The target was the putative arsenical resistance operon repressor ArsR2 from Halalkalicoccus: MNGTNRLQENAGSTTGEEGACCTPARRPDATAVETDVRLLSTLANETRYEALLVLADSEEELCACEIEGALPVSQSAISQALSALYAAGLVERRKDGRWRYYRTSERARTLLATLDAVREDRR

The starting design was an 86-residue helical minibinder: MSELERAIRELLREARELGRIIRKNADMPGADEAMAKYLRLISVLYRALRTQSRDIEAGQRDYREAEELYREVEALVREIERRRRR

Folding the sequences together gives this model.
Amino acid sequence: MNGTNRLQENAGSTTGEEGACCTPARRPDATAVETDVRLLSTLANETRYEALLVLADSEEELCACEIEGALPVSQSAISQALSALYAAGLVERRKDGRWRYYRTSERARTLLATLDAVREDRR
Amino acid sequence: MSELERAIRELLREARELGRIIRKNADMPGADEAMAKYLRLISVLYRALRTQSRDIEAGQRDYREAEELYREVEALVREIERRRRR
């Protein structure tokens, strides 16, 4: 409200675009912007995105070997993709004996559901 | 969802049950062979999913290949389980 264009505006300590009773659309801070960009950049890779889809299609966690079987790319490419997804918080990882298991995080499931909704609307 | 796509996804779920058993019994004789065939089965099932959306007849052929692999993996898993229970 009190984004001042006067030289002597009587606004409080925080003027202009902030107001407790009338909350505008959320504006993320610089840290959130950086985090969002890194997350989206991680998904902007076909191998990483397809690995995430394989995991999301499963009702249970999968070992890395199963993901390697599902995609026509090298074991090294899958390992790098899973590491990138883990670092971005898009998959969760646990070790059980000699097997490393992966599953989608809640964050990833939310993003995938949003992409599905957008895709269906754009037919 | 097409009838073929539904069948492929059903077989994929069943195959993953076999995969769980193989991993649980990785120390047993025959587990490495079972795992190799299981991973081949998974690869063929995902190929079937990709193919069926563009060429239903090719998808059906891939699905039949997956059914054969499934029976082979199932047989290996049953043998592993039989040895474990004795």
């Amino acid at each position: 409200m009190n984004g001042t264009n006067r030289l002597q505006e009587n606004a409080g300590s925080t003027t202009g675009e902030e107001g407790a009773c009338c909350t505008p659309a959320r504006r993320p801070d610089a840290t959130a912007v950086e985090t969002d960009v890194r997350l989206l950049s991680t998904l902007a890779n076909e191998t990483r995105y397809e690995a995430l889809l394989v995991l999301a299609d499963s009702e249970e966690e999968l070992c890395a070997c199963e993901i390697e079987g599902a995609l026509p790319v090298s074991q090294s490419a899958i390992s790098q993709a899973l590491s990138a997804l883990y670092a971005a918080g898009l998959v969760e990882r646990r070790k059980d004996g000699r097997w490393r298991y992966y599953r989608t995080s809640e964050r990833a499931r939310t993003l995938l559901a949003t992409l599905d909704a957008v895709r269906e609307d754009r037919r | 969802m097409s009838e073929l796509e539904r069948a492929i996804r059903e077989l994929l779920r069943e195959a993953r049950e076999l995969g769980r058993i193989i991993r649980k019994n990785a120390d047993m004789p025959g587990a490495d062979e079972a795992m190799a065939k299981y991973l081949r089965l998974i690869s063929v099932l995902y190929r079937a999913l990709r193919t069926q959306s563009r060429d239903i007849e090719a998808g059906q052929r891939d699905y039949r290949e997956a059914e054969e692999l499934y029976r082979e993996v199932e047989a290996l898993v049953r043998e592993i389980e039989r040895r474990r229970r004795r």

The site combined acidic target residues (Asp57, Glu60, Glu66) with nonpolar surface (Val54, Leu62, Cys63, Cys65, Ala70) and the aromatic strand residues Trp99 and Tyr101. The binder met it with its first two helices. Nothing was tested at the bench: all structures and effects on binding came from a model. Each candidate carried replacements in the binder and was compared with the reference, the best design up to then.

For the variant with Tyr38 to Gln and Glu74 to Arg, predicted binding improved greatly. On helix 2, Gln38 kept the tyrosine's hydrogen bond to target Glu66 but not its packing, and binder Leu39 now lay against that glutamate. Position 74, on helix 3, made no steady contact before or after, though added positive charge may have suited the acidic site. Neither replacement could be credited alone, and both entered the reference.

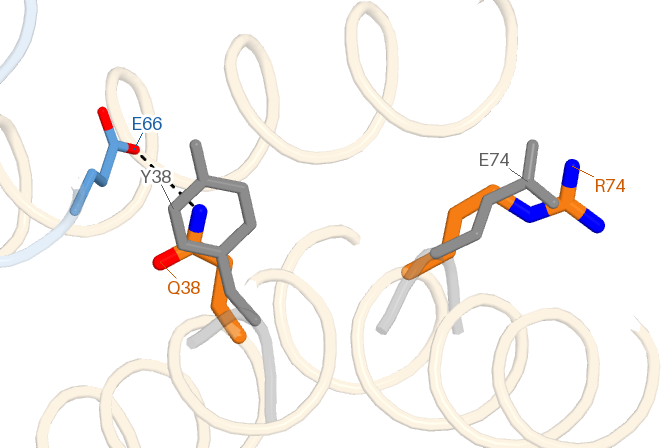
Tyr38 to Gln and Glu74 to Arg, with target Glu66; old side chains are gray, new ones orange and target residues blue. These views use one predicted model apiece and draw its polar contacts as dashes; the discussion ignores those that don't recur across predictions.

With Arg13 to Gln, Arg16 to Phe and Ala26 to Gly, computed binding improved. On helix 1, Gln13 gained a hydrogen bond to the backbone of target Asp57, while Phe16 added Asp57 to the arginine's packing partners, Ser58 and Leu62. Loop residue 26 lost its faint touch on target Trp99. Elsewhere, binder Ser43 and Tyr46 formed hydrogen bonds to the target's Gly69 backbone and Asp57, respectively. All three replacements were carried forward.

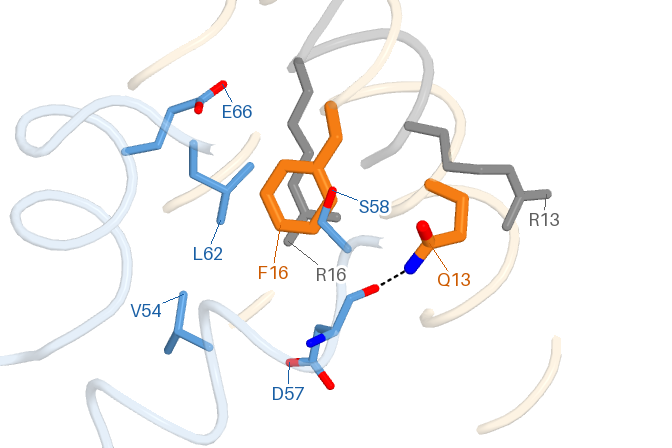
Arg16 to Phe and Arg13 to Gln, with target Asp57, Ser58 and Leu62.

The binder with Arg40 to Gln was expected to bind less avidly than the reference. Neither side chain at this helix 2 position steadily touched the target, so contacts did not explain the loss. Arg40 stayed.

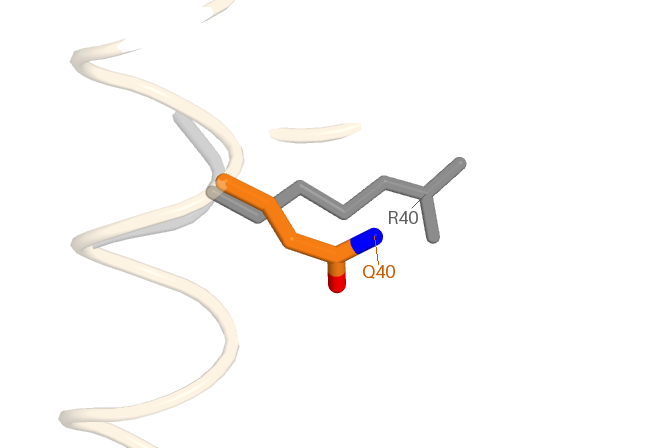
Arg40 to Gln, with no target residue near enough to draw.

For Gln38 to Glu, Leu39 to Ile and Ile42 to Thr, modelled binding deteriorated sharply, leaving no trustworthy placement of the binder. Glu38 may have been repelled by target Glu66, while the other replacements altered side chains packed against target Cys65, Glu66 and Ala70. The set was discarded.

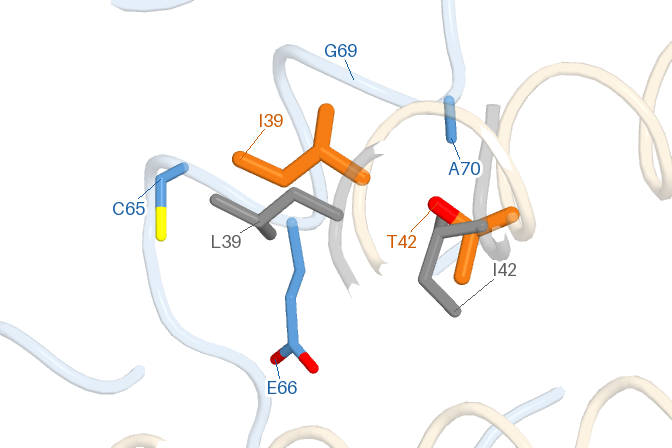
Leu39 to Ile and Ile42 to Thr, with target Cys65, Glu66 and Ala70.

With Leu12 to Tyr and Asp32 to Glu, predicted binding suffered badly, and the complex became uncertain. Leu12 had rested against target Asp57, and Asp32 had formed a salt bridge with target Arg98. Either larger side chain may have fitted poorly, and neither was kept.

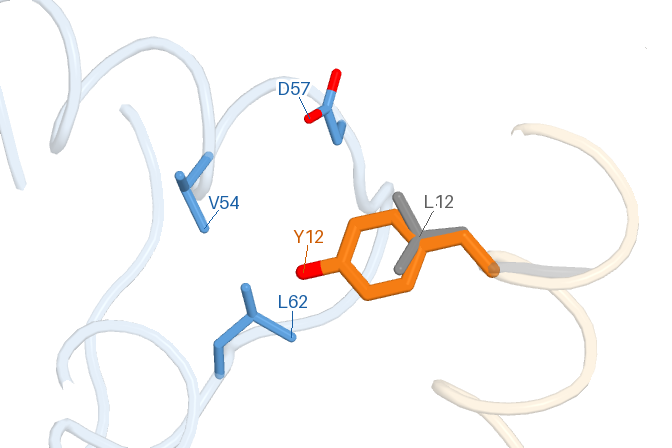
Leu12 to Tyr, laid onto the reference pose, with target Val54, Asp57 and Leu62.

The binder with Leu39 to Asn, Ile42 to Ala and Tyr46 to Asn was predicted to bind far less avidly. No reliable arrangement emerged, plausibly because smaller or more polar side chains could not cover the target's Cys65, Ala70 and Val54. The reference stood.

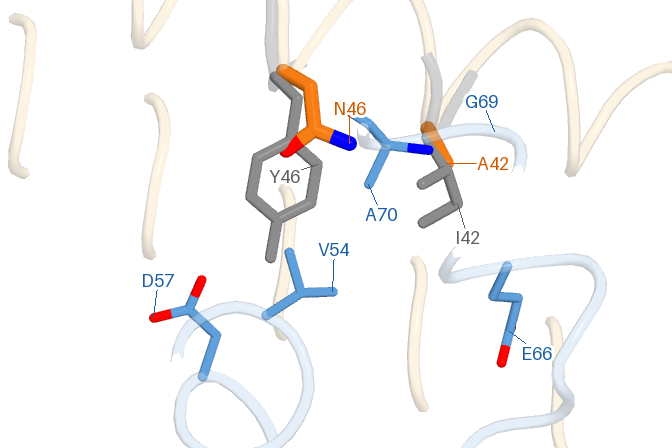
Tyr46 to Asn and Ile42 to Ala, laid onto the reference pose, with target Val54, Asp57 and Ala70.

For the Leu76 to Met variant, computed binding persisted essentially unchanged. This conservative exchange on helix 3 involved no steady target contact either way, and it was not adopted.

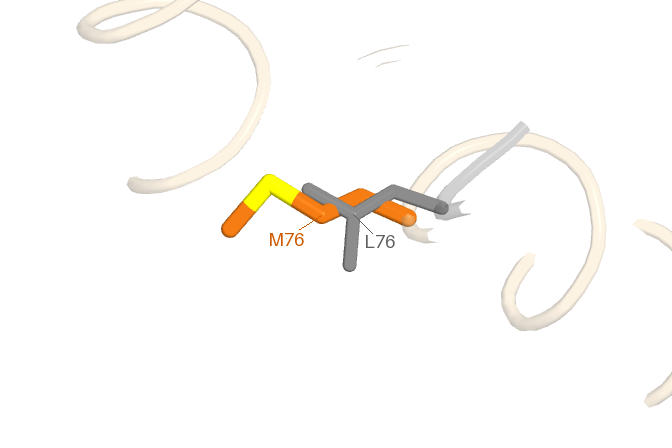
Leu76 to Met, with no target residue within drawing range.

With Phe16 to Met, modelled binding suffered severely, and the binder could not be placed with confidence. Methionine is also hydrophobic, so the flat, rigid shape of the ring probably mattered against target Asp57, Ser58 and Leu62. Phe16 remained.

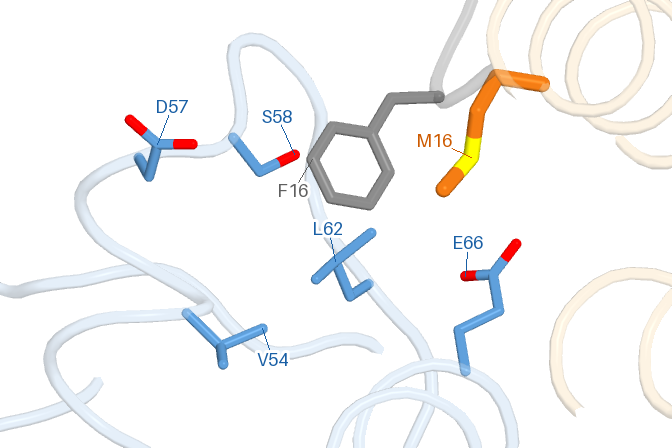
Phe16 to Met, with target Asp57, Ser58 and Leu62.

The binder with Gln13 to Lys and Ile42 to Ala was expected to bind much less avidly, and it was dropped. Gln13 had bonded to the backbone of target Asp57 and Ile42 had packed on Ala70, but the variant had no dependable pose. Since position 13 had earlier accommodated a positive arginine, shortening Ile42 seemed the likelier cause.

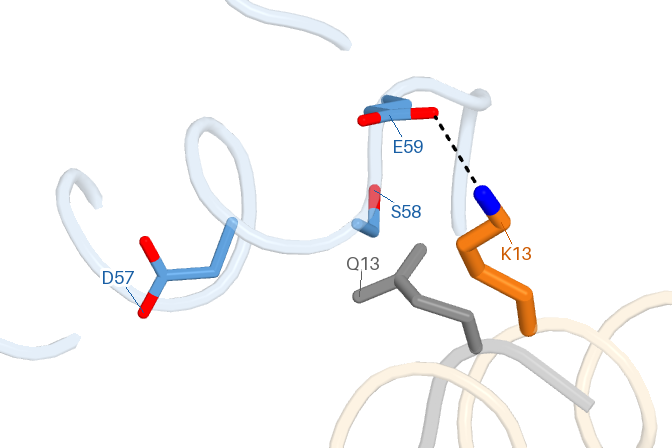
Gln13 to Lys, with target Asp57, Ser58 and Glu59.

For the Gln13 to Val variant, predicted binding improved. Valine gave up the hydrogen bond to target Asp57 and made no steady contact itself, while binder Phe16 exchanged its packing on Asp57 for Glu66. The ring may have settled more favorably, though the contacts did not establish why. Evidently the hydrogen bond was dispensable, and this candidate became the reference.

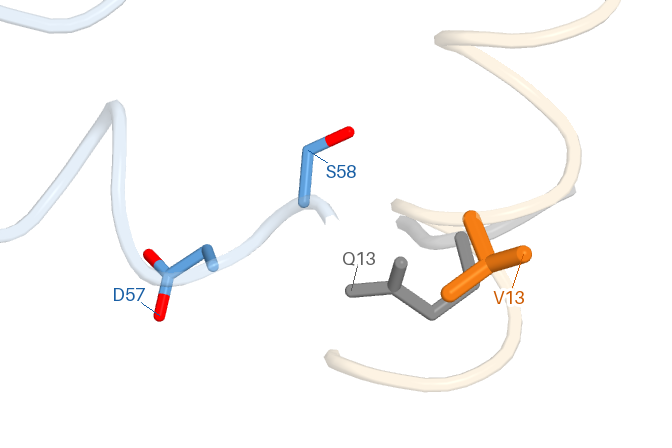
Gln13 to Val, with target Asp57 and Ser58.

With Phe16 to Pro, computed binding fell steeply, and no credible complex was found. Proline removed the ring that had lain against target Ser58, Leu62 and Glu66. Lacking a backbone amide hydrogen, it may also have distorted helix 1. It was set aside.

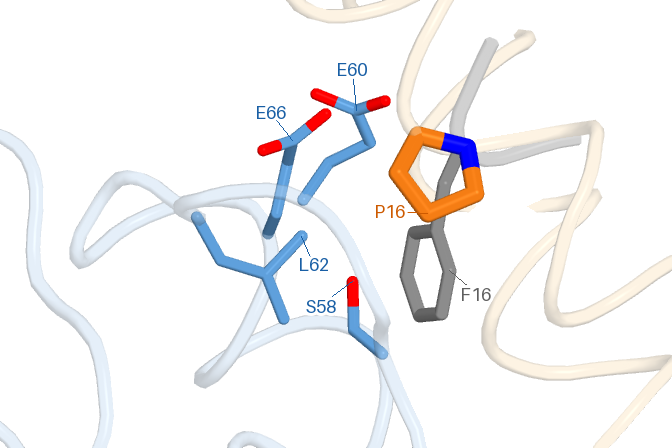
Phe16 to Pro, with target Ser58, Leu62 and Glu66.

The binder with Arg23 to His, Asp32 to Lys and Arg50 to Met was predicted to bind far less avidly, with its position unresolved. Arg23 had packed on target Cys63, Trp99 and Tyr101, hydrogen-bonded to Tyr101 and formed a salt bridge with Glu66, roles a short, mostly neutral histidine could hardly combine. Met50 could not repeat arginine's hydrogen bond to the target's Ala70 backbone, and Lys32 put positive charge near target Arg98. None was retained.

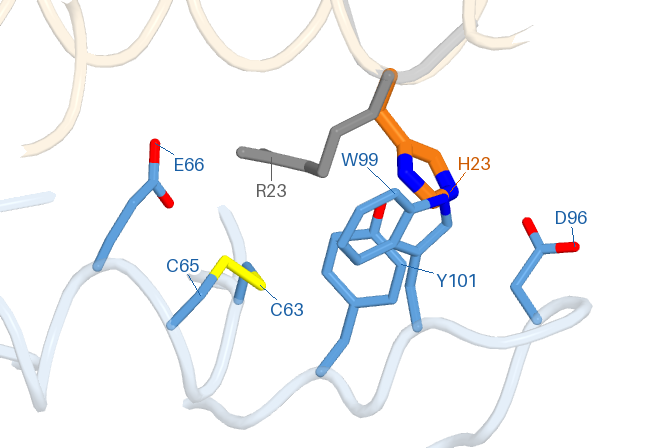
Arg23 to His, laid onto the reference pose, with target Cys63, Glu66, Trp99 and Tyr101.

For Arg9 to Lys and Arg20 to Glu, modelled binding deteriorated greatly, and the docking was unreliable. Lysine preserved the charge that had paired with target Asp57, whereas Glu20 reversed the charge beside target Glu60. Repulsion there was a plausible but untested cause. Both arginines stayed.

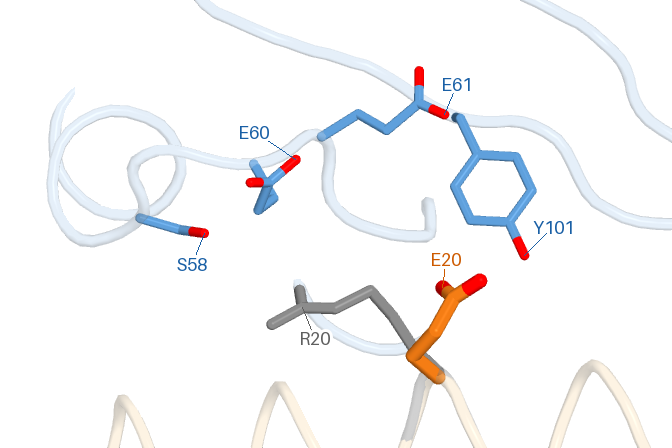
Arg20 to Glu, laid onto the reference pose, with target Glu60 and Glu61.

With Ile42 to Gln and Arg50 to Ile, predicted binding suffered heavily, and no convincing pose remained. Position 42 turned polar where it had covered target Ala70, and position 50 lost the long side chain that had reached the Ala70 backbone and Pro72. The pair was rejected.

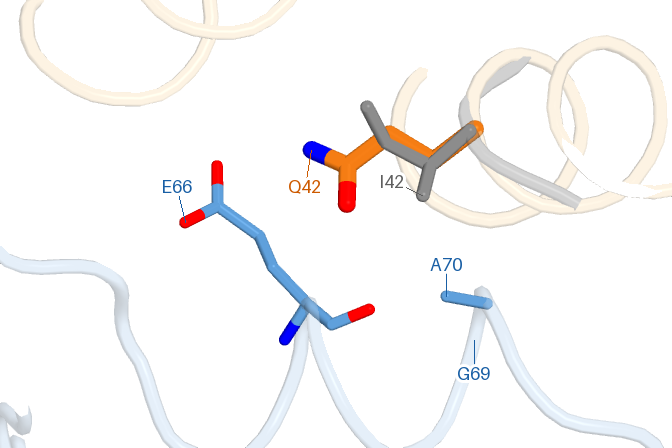
Ile42 to Gln, laid onto the reference pose, with target Glu66, Gly69 and Ala70.

The binder with Arg9 to Met, Leu39 to Glu and Arg50 to Lys was expected to bind much less avidly and could not be reliably positioned. Met9 could not form the salt bridge with target Asp57, and Glu39 brought an acid toward target Glu66. Those liabilities obscured whether lysine could serve at position 50. The reference held.

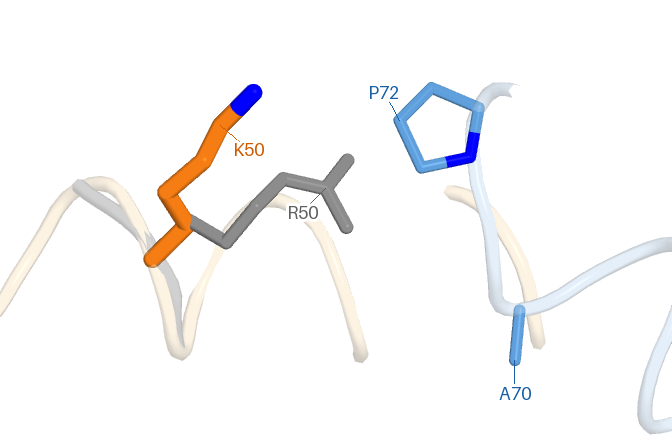
Arg50 to Lys, laid onto the reference pose, with target Ala70 and Pro72.

For Phe16 to Ile, Ile42 to Leu and Ser43 to Asn, computed binding deteriorated sharply, although a pose survived. Ile16 packed on target Glu60 and Leu62, leaving Ser58 and Glu66, and Leu42 moved from Ala70 to Glu66. Binder Asn43 and Arg20 hydrogen-bonded to the target backbone at Gly69 and Glu61, respectively. However, binder Tyr46 lost its bond to Asp57, and Arg50 its hold on Ala70 and Pro72. The new bonds apparently did not compensate, and the set was dropped.

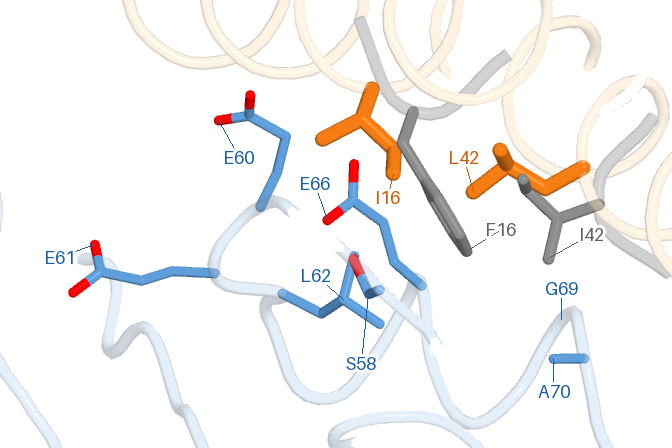
Phe16 to Ile and Ile42 to Leu, with target Glu60, Leu62, Glu66 and Ala70.

With Gln38 to Ala and Arg50 to Asp, predicted binding suffered greatly, and the interface became indeterminate. Alanine could not hydrogen-bond to target Glu66, nor could aspartate's carboxylate donate a bond to the Ala70 backbone. Neither was kept.

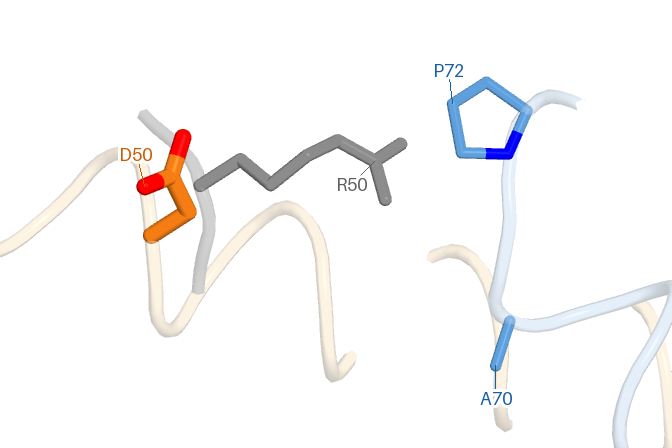
Arg50 to Asp, with target Ala70 and Pro72.

The best design overall was the Gln13 to Val candidate, which also carried Phe16, Gly26, Gln38 and Arg74. It had a confidently modelled interface and was predicted to bind far better than the start: MSELERAIRELLVEAFELGRIIRKNGDMPGADEAMAKQLRLISVLYRALRTQSRDIEAGQRDYREAEELYREVRALVREIERRRRR

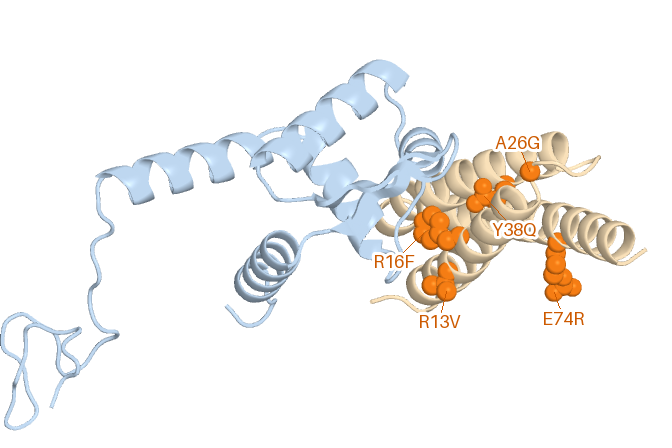
The final complex, with the target pale blue, the binder pale orange and side chains differing from the start as orange spheres.

On helix 1, the predictions favored an aromatic ring at binder position 16, against target Ser58, Leu62 and Glu66, and arginines at 9, 20 and 23, facing Asp57, Glu60 and the Glu66–Trp99–Tyr101 patch. Valine was preferred to glutamine at 13. On helix 2, they favored nonpolar Met35, Leu39 and Ile42 over target Trp99, Cys65 and Ala70, a neutral hydrogen-bonding Gln38 toward Glu66, Tyr46 against Val54, Ala70 and Asp57, and Arg50 reaching the Ala70 backbone and Pro72.

The clearest things to avoid were methionine or proline at 16 and, less severely, glutamine in place of Arg40. The predictions also argued against acids facing the target's glutamates, smaller or polar residues at 39 and 42, and replacing the interface arginines, although that evidence came from combined replacements.